Student: The target is the KaiB domain-containing protein from Agreia.

Its sequence: MTETSTPRSAELTLLVAGESSATRSARATLDTLIGDGLAEASHVRVIDILQQPDYALRYRVYFTPSLIVETSTATTTIVGDLHELDEVRSLLAAA

The starting minibinder: SKLVEFVRNKIAEYSSKFPQFSKYINANALLYSVASGDPEDLLDVLSKLKKFERQIEKKPDRYLEVYGGDEKFFNAMLEFIRIIIKKLQ

The predicted pose of the binder on its target:
Amino acid sequence: MTETSTPRSAELTLLVAGESSATRSARATLDTLIGDGLAEASHVRVIDILQQPDYALRYRVYFTPSLIVETSTATTTIVGDLHELDEVRSLLAAA
Amino acid sequence: SKLVEFVRNKIAEYSSKFPQFSKYINANALLYSVASGDPEDLLDVLSKLKKFERQIEKKPDRYLEVYGGDEKFFNAMLEFIRIIIKKLQ
């Protein structure tokens, strides 16, 4: 599918394991990305691996919280509370 | 196997010392990849552990904050990562 000059729909999956300050910070970052138009809310999901452990196995994620960014060209995993927005913004802008 | 049992025992050790451990380490995924018998799964674990070790070392104050400002737990997480890297290399 050819890009048209509008942001494309990346699929964002945040894997968490219960609540922590890191998880709350990562959720806040996701809210910022949606508010900035870099991500579509309908393409963002949060999965708690304590309740759905098969997701962590599927993505080979060993550390939580982690954001999985799936674009048309690549799948990238970002570990931590997502405080470093520049990496995420760059992935979403280049898609 | 001896590698799987080593990793399982280290997970158990750190989990018993730090109740918050499971919020940051996905033990099931780690053990699954180590137990798979596929060299690419072991390389994936090693690569991701080494990448995370480098990230922590580059910005230690940031990852101290990720771990709630708990210096003892922060040091334990870095220690755990290094122990598993050493075993897998």

All structures and binding outcomes here are predictions drawn from modeled interfaces, not measurements. What does the binder mutation L49F do?

Tutor: It ranks far higher than the start and becomes the running best. In binder helix 3, Leu49 rests against the target's Phe63, while Phe49 reaches target Tyr62 too, although binder Leu30 loses its packing there. The larger ring may fit this aromatic pair better in these surroundings.

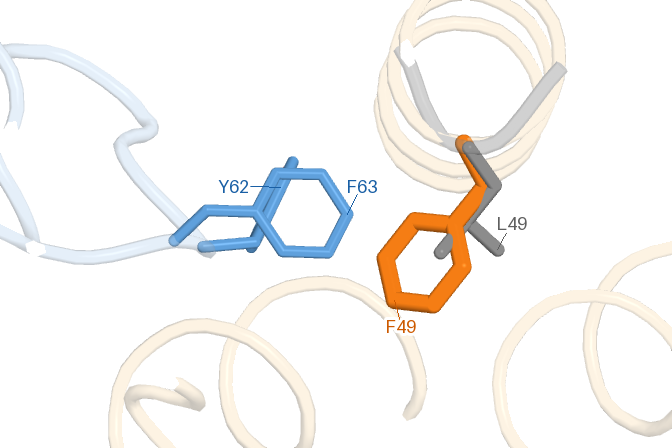
L49F beside target Tyr62 and Phe63, with the old side chain gray, the new one orange and target residues blue. In every panel, a dashed line is a polar contact in that particular model; the text counts only contacts that most of the models share.

Student: What about K48I with R62Q?

Tutor: That variant is expected to be a weaker binder and is dropped. Binder Ile48 keeps contact with target Tyr62 and adds Phe63, but lacks lysine's hydrogen bond to the target's Arg60 backbone. In helix 4, binder Arg62 forms a salt bridge with target Asp81 and touches His83 and Glu84, whereas glutamine only grazes Glu84. Binder Asp44 also loses its hydrogen bond to target Tyr62. Either mutation could be responsible.

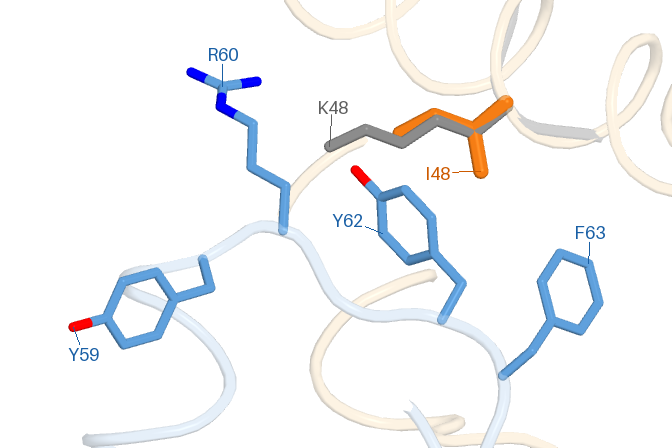
K48I with target Arg60, Tyr62 and Phe63.

Student: And R62S alone?

Tutor: It ranks about level, so the running best keeps Arg62. Serine gives up the salt bridge to target Asp81 but hydrogen-bonds to His83 and Glu84, which may compensate.

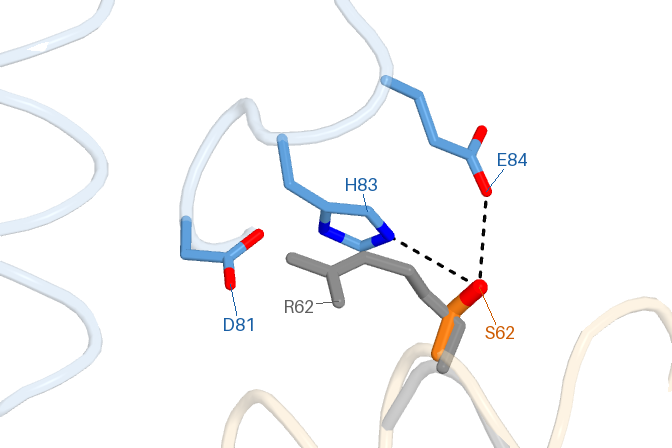
R62S with target Asp81, His83 and Glu84.

Student: How does F52Q fare?

Tutor: It is superior by the score and is carried forward. Both side chains at this helix 3 position lie against target Phe63 and Val79, so the contacts don't explain the gain.

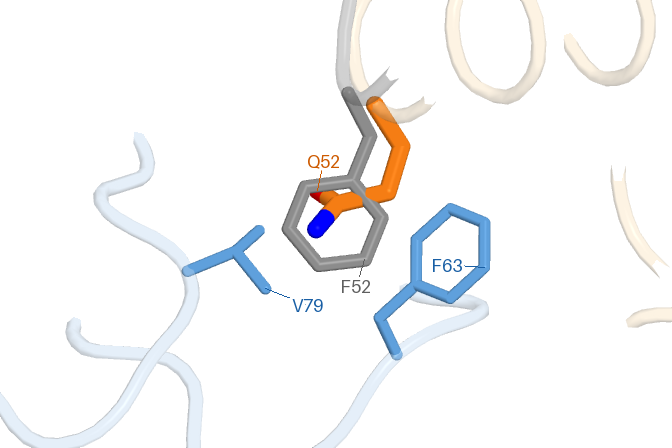
F52Q with target Phe63 and Val79.

Student: What happens with Y63L?

Tutor: Predicted binding is about the same, and the mutation isn't kept. Binder Tyr63, in helix 4, hydrogen-bonds to the target's Val79 backbone. Leucine makes no lasting contact, and binder Gln52 also leaves Val79, so those interactions seem dispensable.

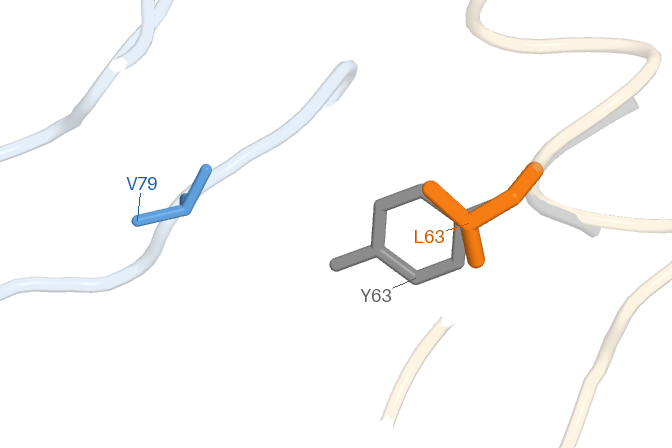
Y63L with target Val79.

Student: Suppose position 49 goes back, with F49L?

Tutor: The variant roughly ties with the running best, which retains Phe49. Leucine holds target Phe63 but loses Tyr62, while binder Leu30 regains Tyr62 and binder Asn26 picks up target Ala56. Phenylalanine's earlier large advantage apparently depends on context, since binder position 52 has changed in between.

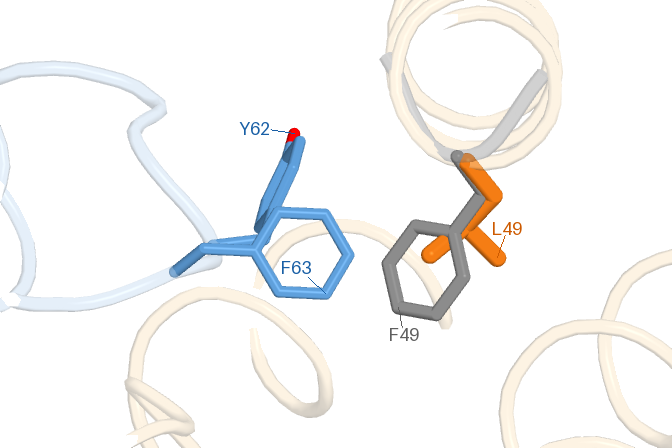
F49L with target Tyr62 and Phe63.

Student: What about Q52R together with I81G?

Tutor: By the model, it is less likely to bind, so neither stays. Binder Arg52 touches target Phe63 but not Val79, and glycine removes the contact that Ile81 makes with Phe63 from binder helix 5. The salt bridge to target Asp81 and hydrogen bond to target Val79 also go. Glycine might loosen the helix, but the two mutations' effects can't be separated.

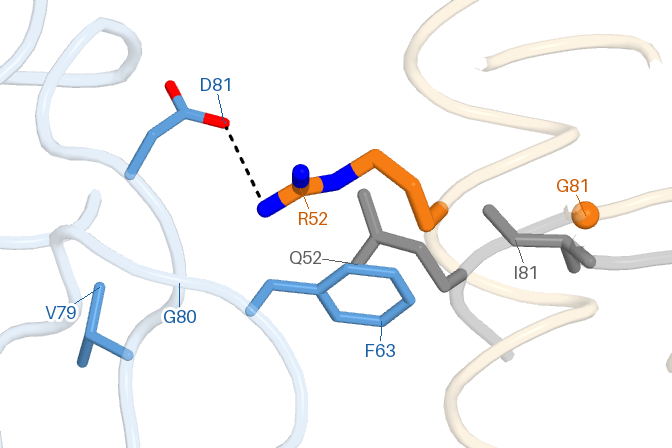
Q52R and I81G with target Phe63, Val79, Gly80 and Asp81.

Student: And L30T?

Tutor: The ranking hardly moves, and Leu30 stays. Either side chain in binder helix 2 only brushes target Tyr62. Elsewhere, packing is gained at target Ala56 and Tyr62, while contacts with Val79 are lost.

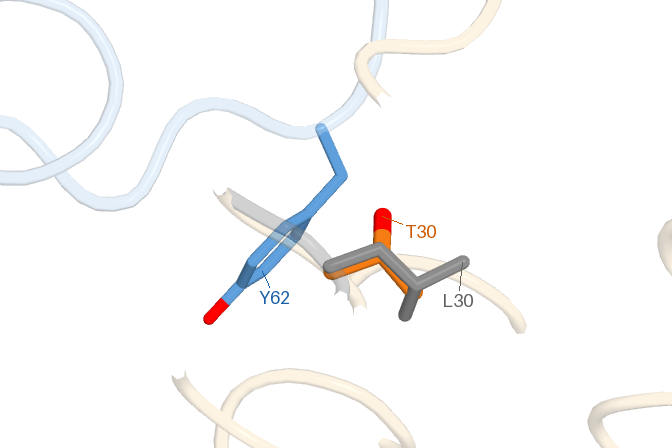
L30T with target Tyr62.

Student: What does N28R do?

Tutor: It is comparable by the score and isn't adopted. Asn28, in binder helix 2, skims target Pro53 and Leu57. Arginine settles against Pro53 and forms a salt bridge with target Asp54, while contacts with target Val79 disappear. A new charge pair needn't bring a net gain.

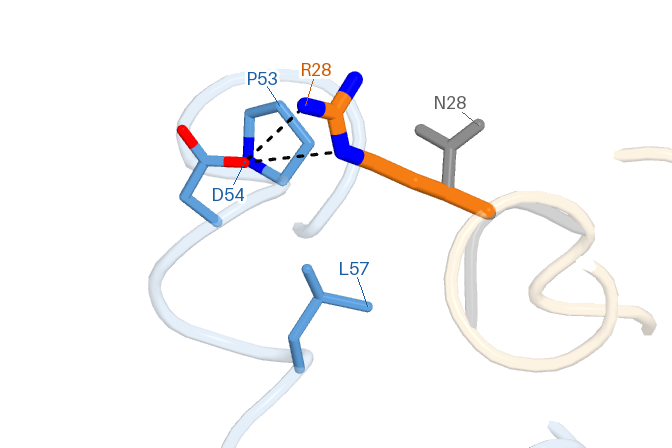
N28R with target Pro53, Asp54 and Leu57.

Student: How about S33F with Y63W?

Tutor: This variant is expected to be a stronger binder and becomes the running best. In helix 2, binder Ser33 hydrogen-bonds to target Tyr62; phenylalanine trades that bond for broader packing across target Leu57, Arg60 and Tyr62. Binder Trp63 replaces the hydrogen bond to target Val79 with packing against Val79 and Gly80, as binder Gln52 leaves Val79. Covering more surface may help, though this pair alone can't tell us where.

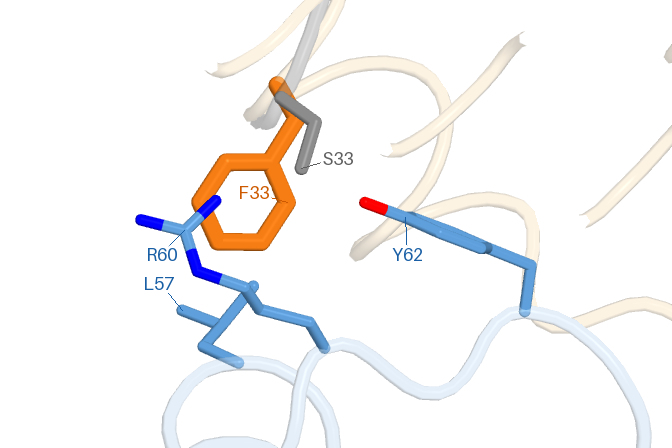
S33F with target Leu57, Arg60 and Tyr62.

Student: And S15R with N28D?

Tutor: It is about as likely to bind, by the model, and neither is kept. Position 15 in binder helix 1 stays clear of the target either way, and binder Asp28 loses only glancing contacts with target Pro53 and Leu57.

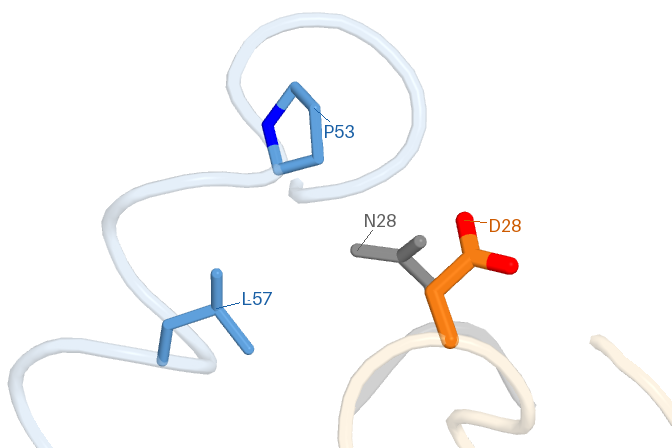
N28D with target Pro53 and Leu57.

Student: What comes of W63Q?

Tutor: It ranks alongside the running best, which keeps Trp63. Glutamine gives up the contacts with target Val79 and Gly80 at no clear cost. That suggests binder Phe33 contributes more to the earlier paired gain, although S33F never appears alone.

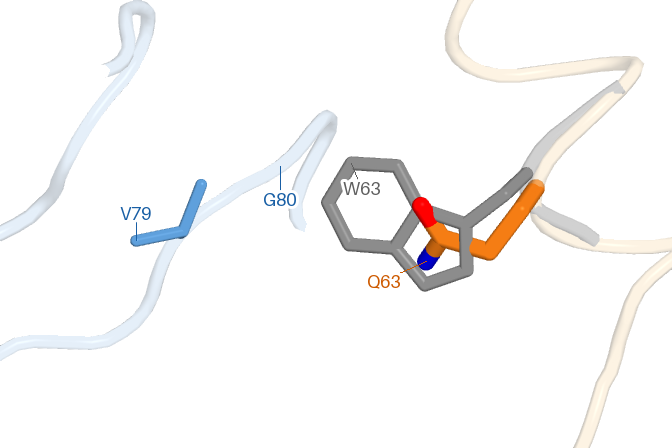
W63Q with target Val79 and Gly80.

Student: What about V45L and V66K?

Tutor: Together they are inferior by the score, so both valines remain. Binder Leu45, in helix 3, meets target Tyr62 as valine does. In helix 4, binder Lys66 keeps contact with target Asp81 and adds salt bridges to Asp81 and Glu84, but binder Arg62 and Lys59 lose theirs. Lysine may merely compete for those partners, or leucine may crowd Tyr62.

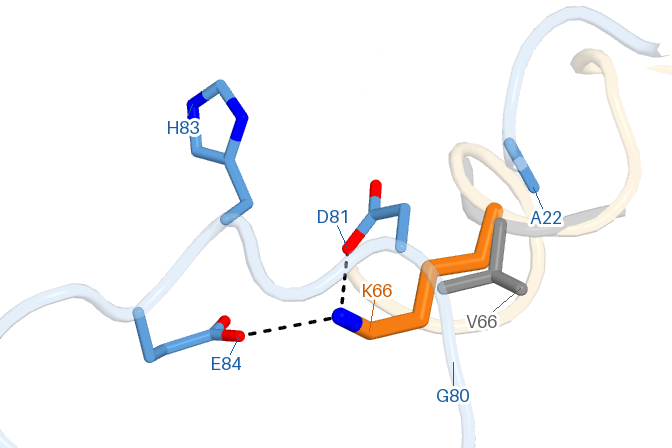
V66K with target Asp81, His83 and Glu84.

Student: How does Q52L compare?

Tutor: Expected binding is similar, so Gln52 stays. Both side chains touch target Phe63, although with leucine binder Ile81 loses its contact there. Glutamine's polarity thus seems unnecessary; its advantage over phenylalanine might reflect size or shape.

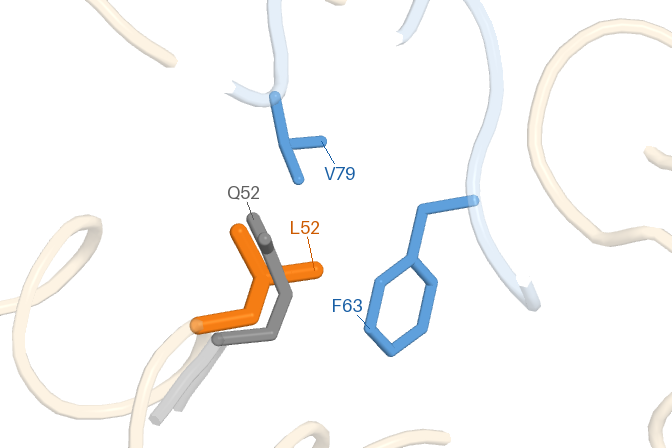
Q52L with target Phe63 and Val79.

Student: And K48D?

Tutor: The score barely distinguishes it from the running best, which keeps Lys48. Aspartate still meets target Tyr62 but loses the hydrogen bond to the target's Arg60 backbone. Neither that bond nor the positive charge looks essential here.

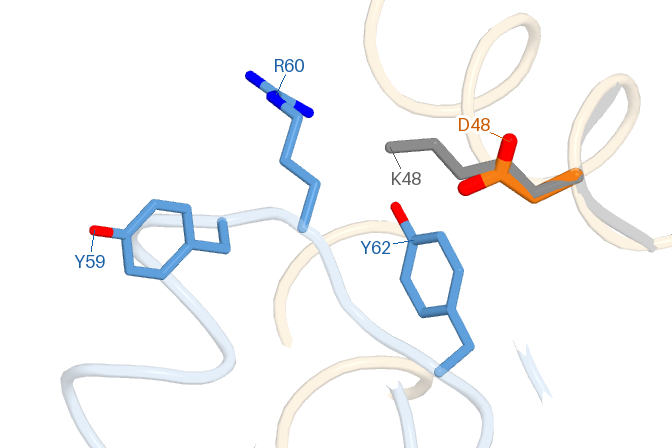
K48D with target Tyr59, Arg60 and Tyr62.

Student: What does K23Y do?

Tutor: It ranks about the same and isn't carried forward. In a binder loop, Lys23 touches target Glu19 and hydrogen-bonds to its backbone. Tyrosine loses that bond but lies against target Glu19 and Ser20. The binder's backbone hydrogen bond to target Thr64 survives, which may explain the tolerance.

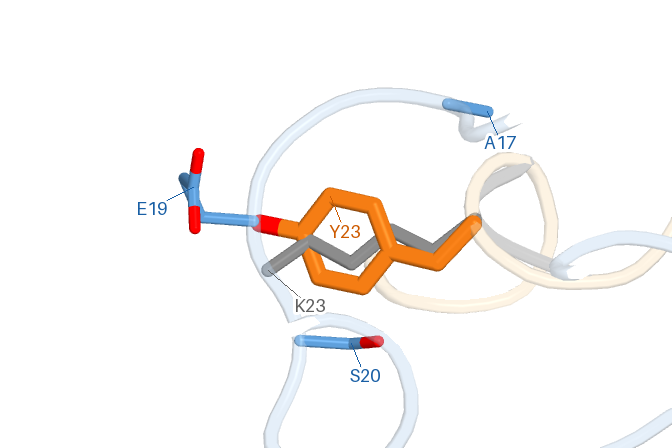
K23Y with target Ala17, Glu19 and Ser20.

Student: And K23N with K48Q?

Tutor: By the model, binding is about equally likely, so the running best stands. Binder Asn23 swaps the contacts with target Glu19 for a hydrogen bond to the Ala17 backbone, keeping the bond to Thr64. Binder Gln48 preserves lysine's contacts with target Arg60 and Tyr62.

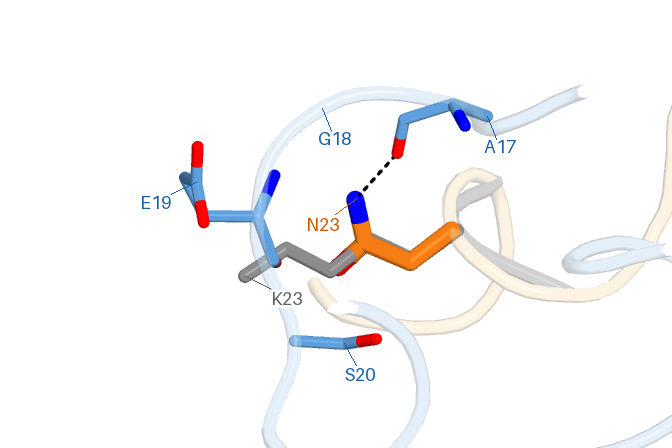
K23N with target Ala17, Gly18, Glu19 and Ser20.

Student: Which design is best overall?

Tutor: The one carrying S33F, L49F, F52Q and Y63W. It ranks far higher than the start, and its interface is predicted with confidence.

Its sequence: SKLVEFVRNKIAEYSSKFPQFSKYINANALLYFVASGDPEDLLDVLSKFKKQERQIEKKPDRWLEVYGGDEKFFNAMLEFIRIIIKKLQ

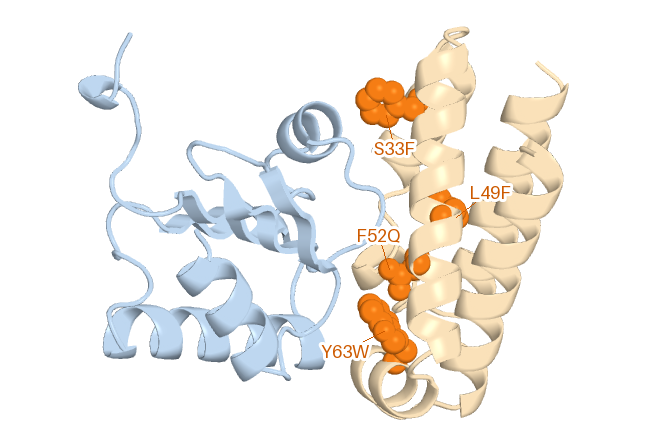
The final complex, with the target pale blue, the binder pale orange and side chains that differ from the start as orange spheres.

Student: So what does this target want from a binder?

Tutor: The predictions favor mostly nonpolar packing around the target's Tyr62 and Phe63. Binder Ala29, Phe33 and Val45 meet Tyr62, binder Ile25 and Ile81 meet Phe63, and Phe49 spans both. An aromatic ring appears useful at binder position 33. At 52, glutamine or leucine suits, and with glutamine there, 49 accepts leucine as well as phenylalanine.

Around that patch, the best model has backbone hydrogen bonds from binder positions 23, 24 and 26 to target Thr64 and Tyr62. Binder Asp41, Lys59 and Arg62 pair with target Arg60, Glu84 and Asp81, respectively, although serine can replace that binder arginine. Binder positions 23, 28, 30, 48 and 63 also tolerate substitution.

The predictions disfavor three combinations: K48I with R62Q, Q52R with I81G, and V45L with V66K. Each disturbs several existing contacts, and none isolates a single culprit. They favor extending the packing around the target's aromatic pair while keeping the surrounding polar contacts largely intact.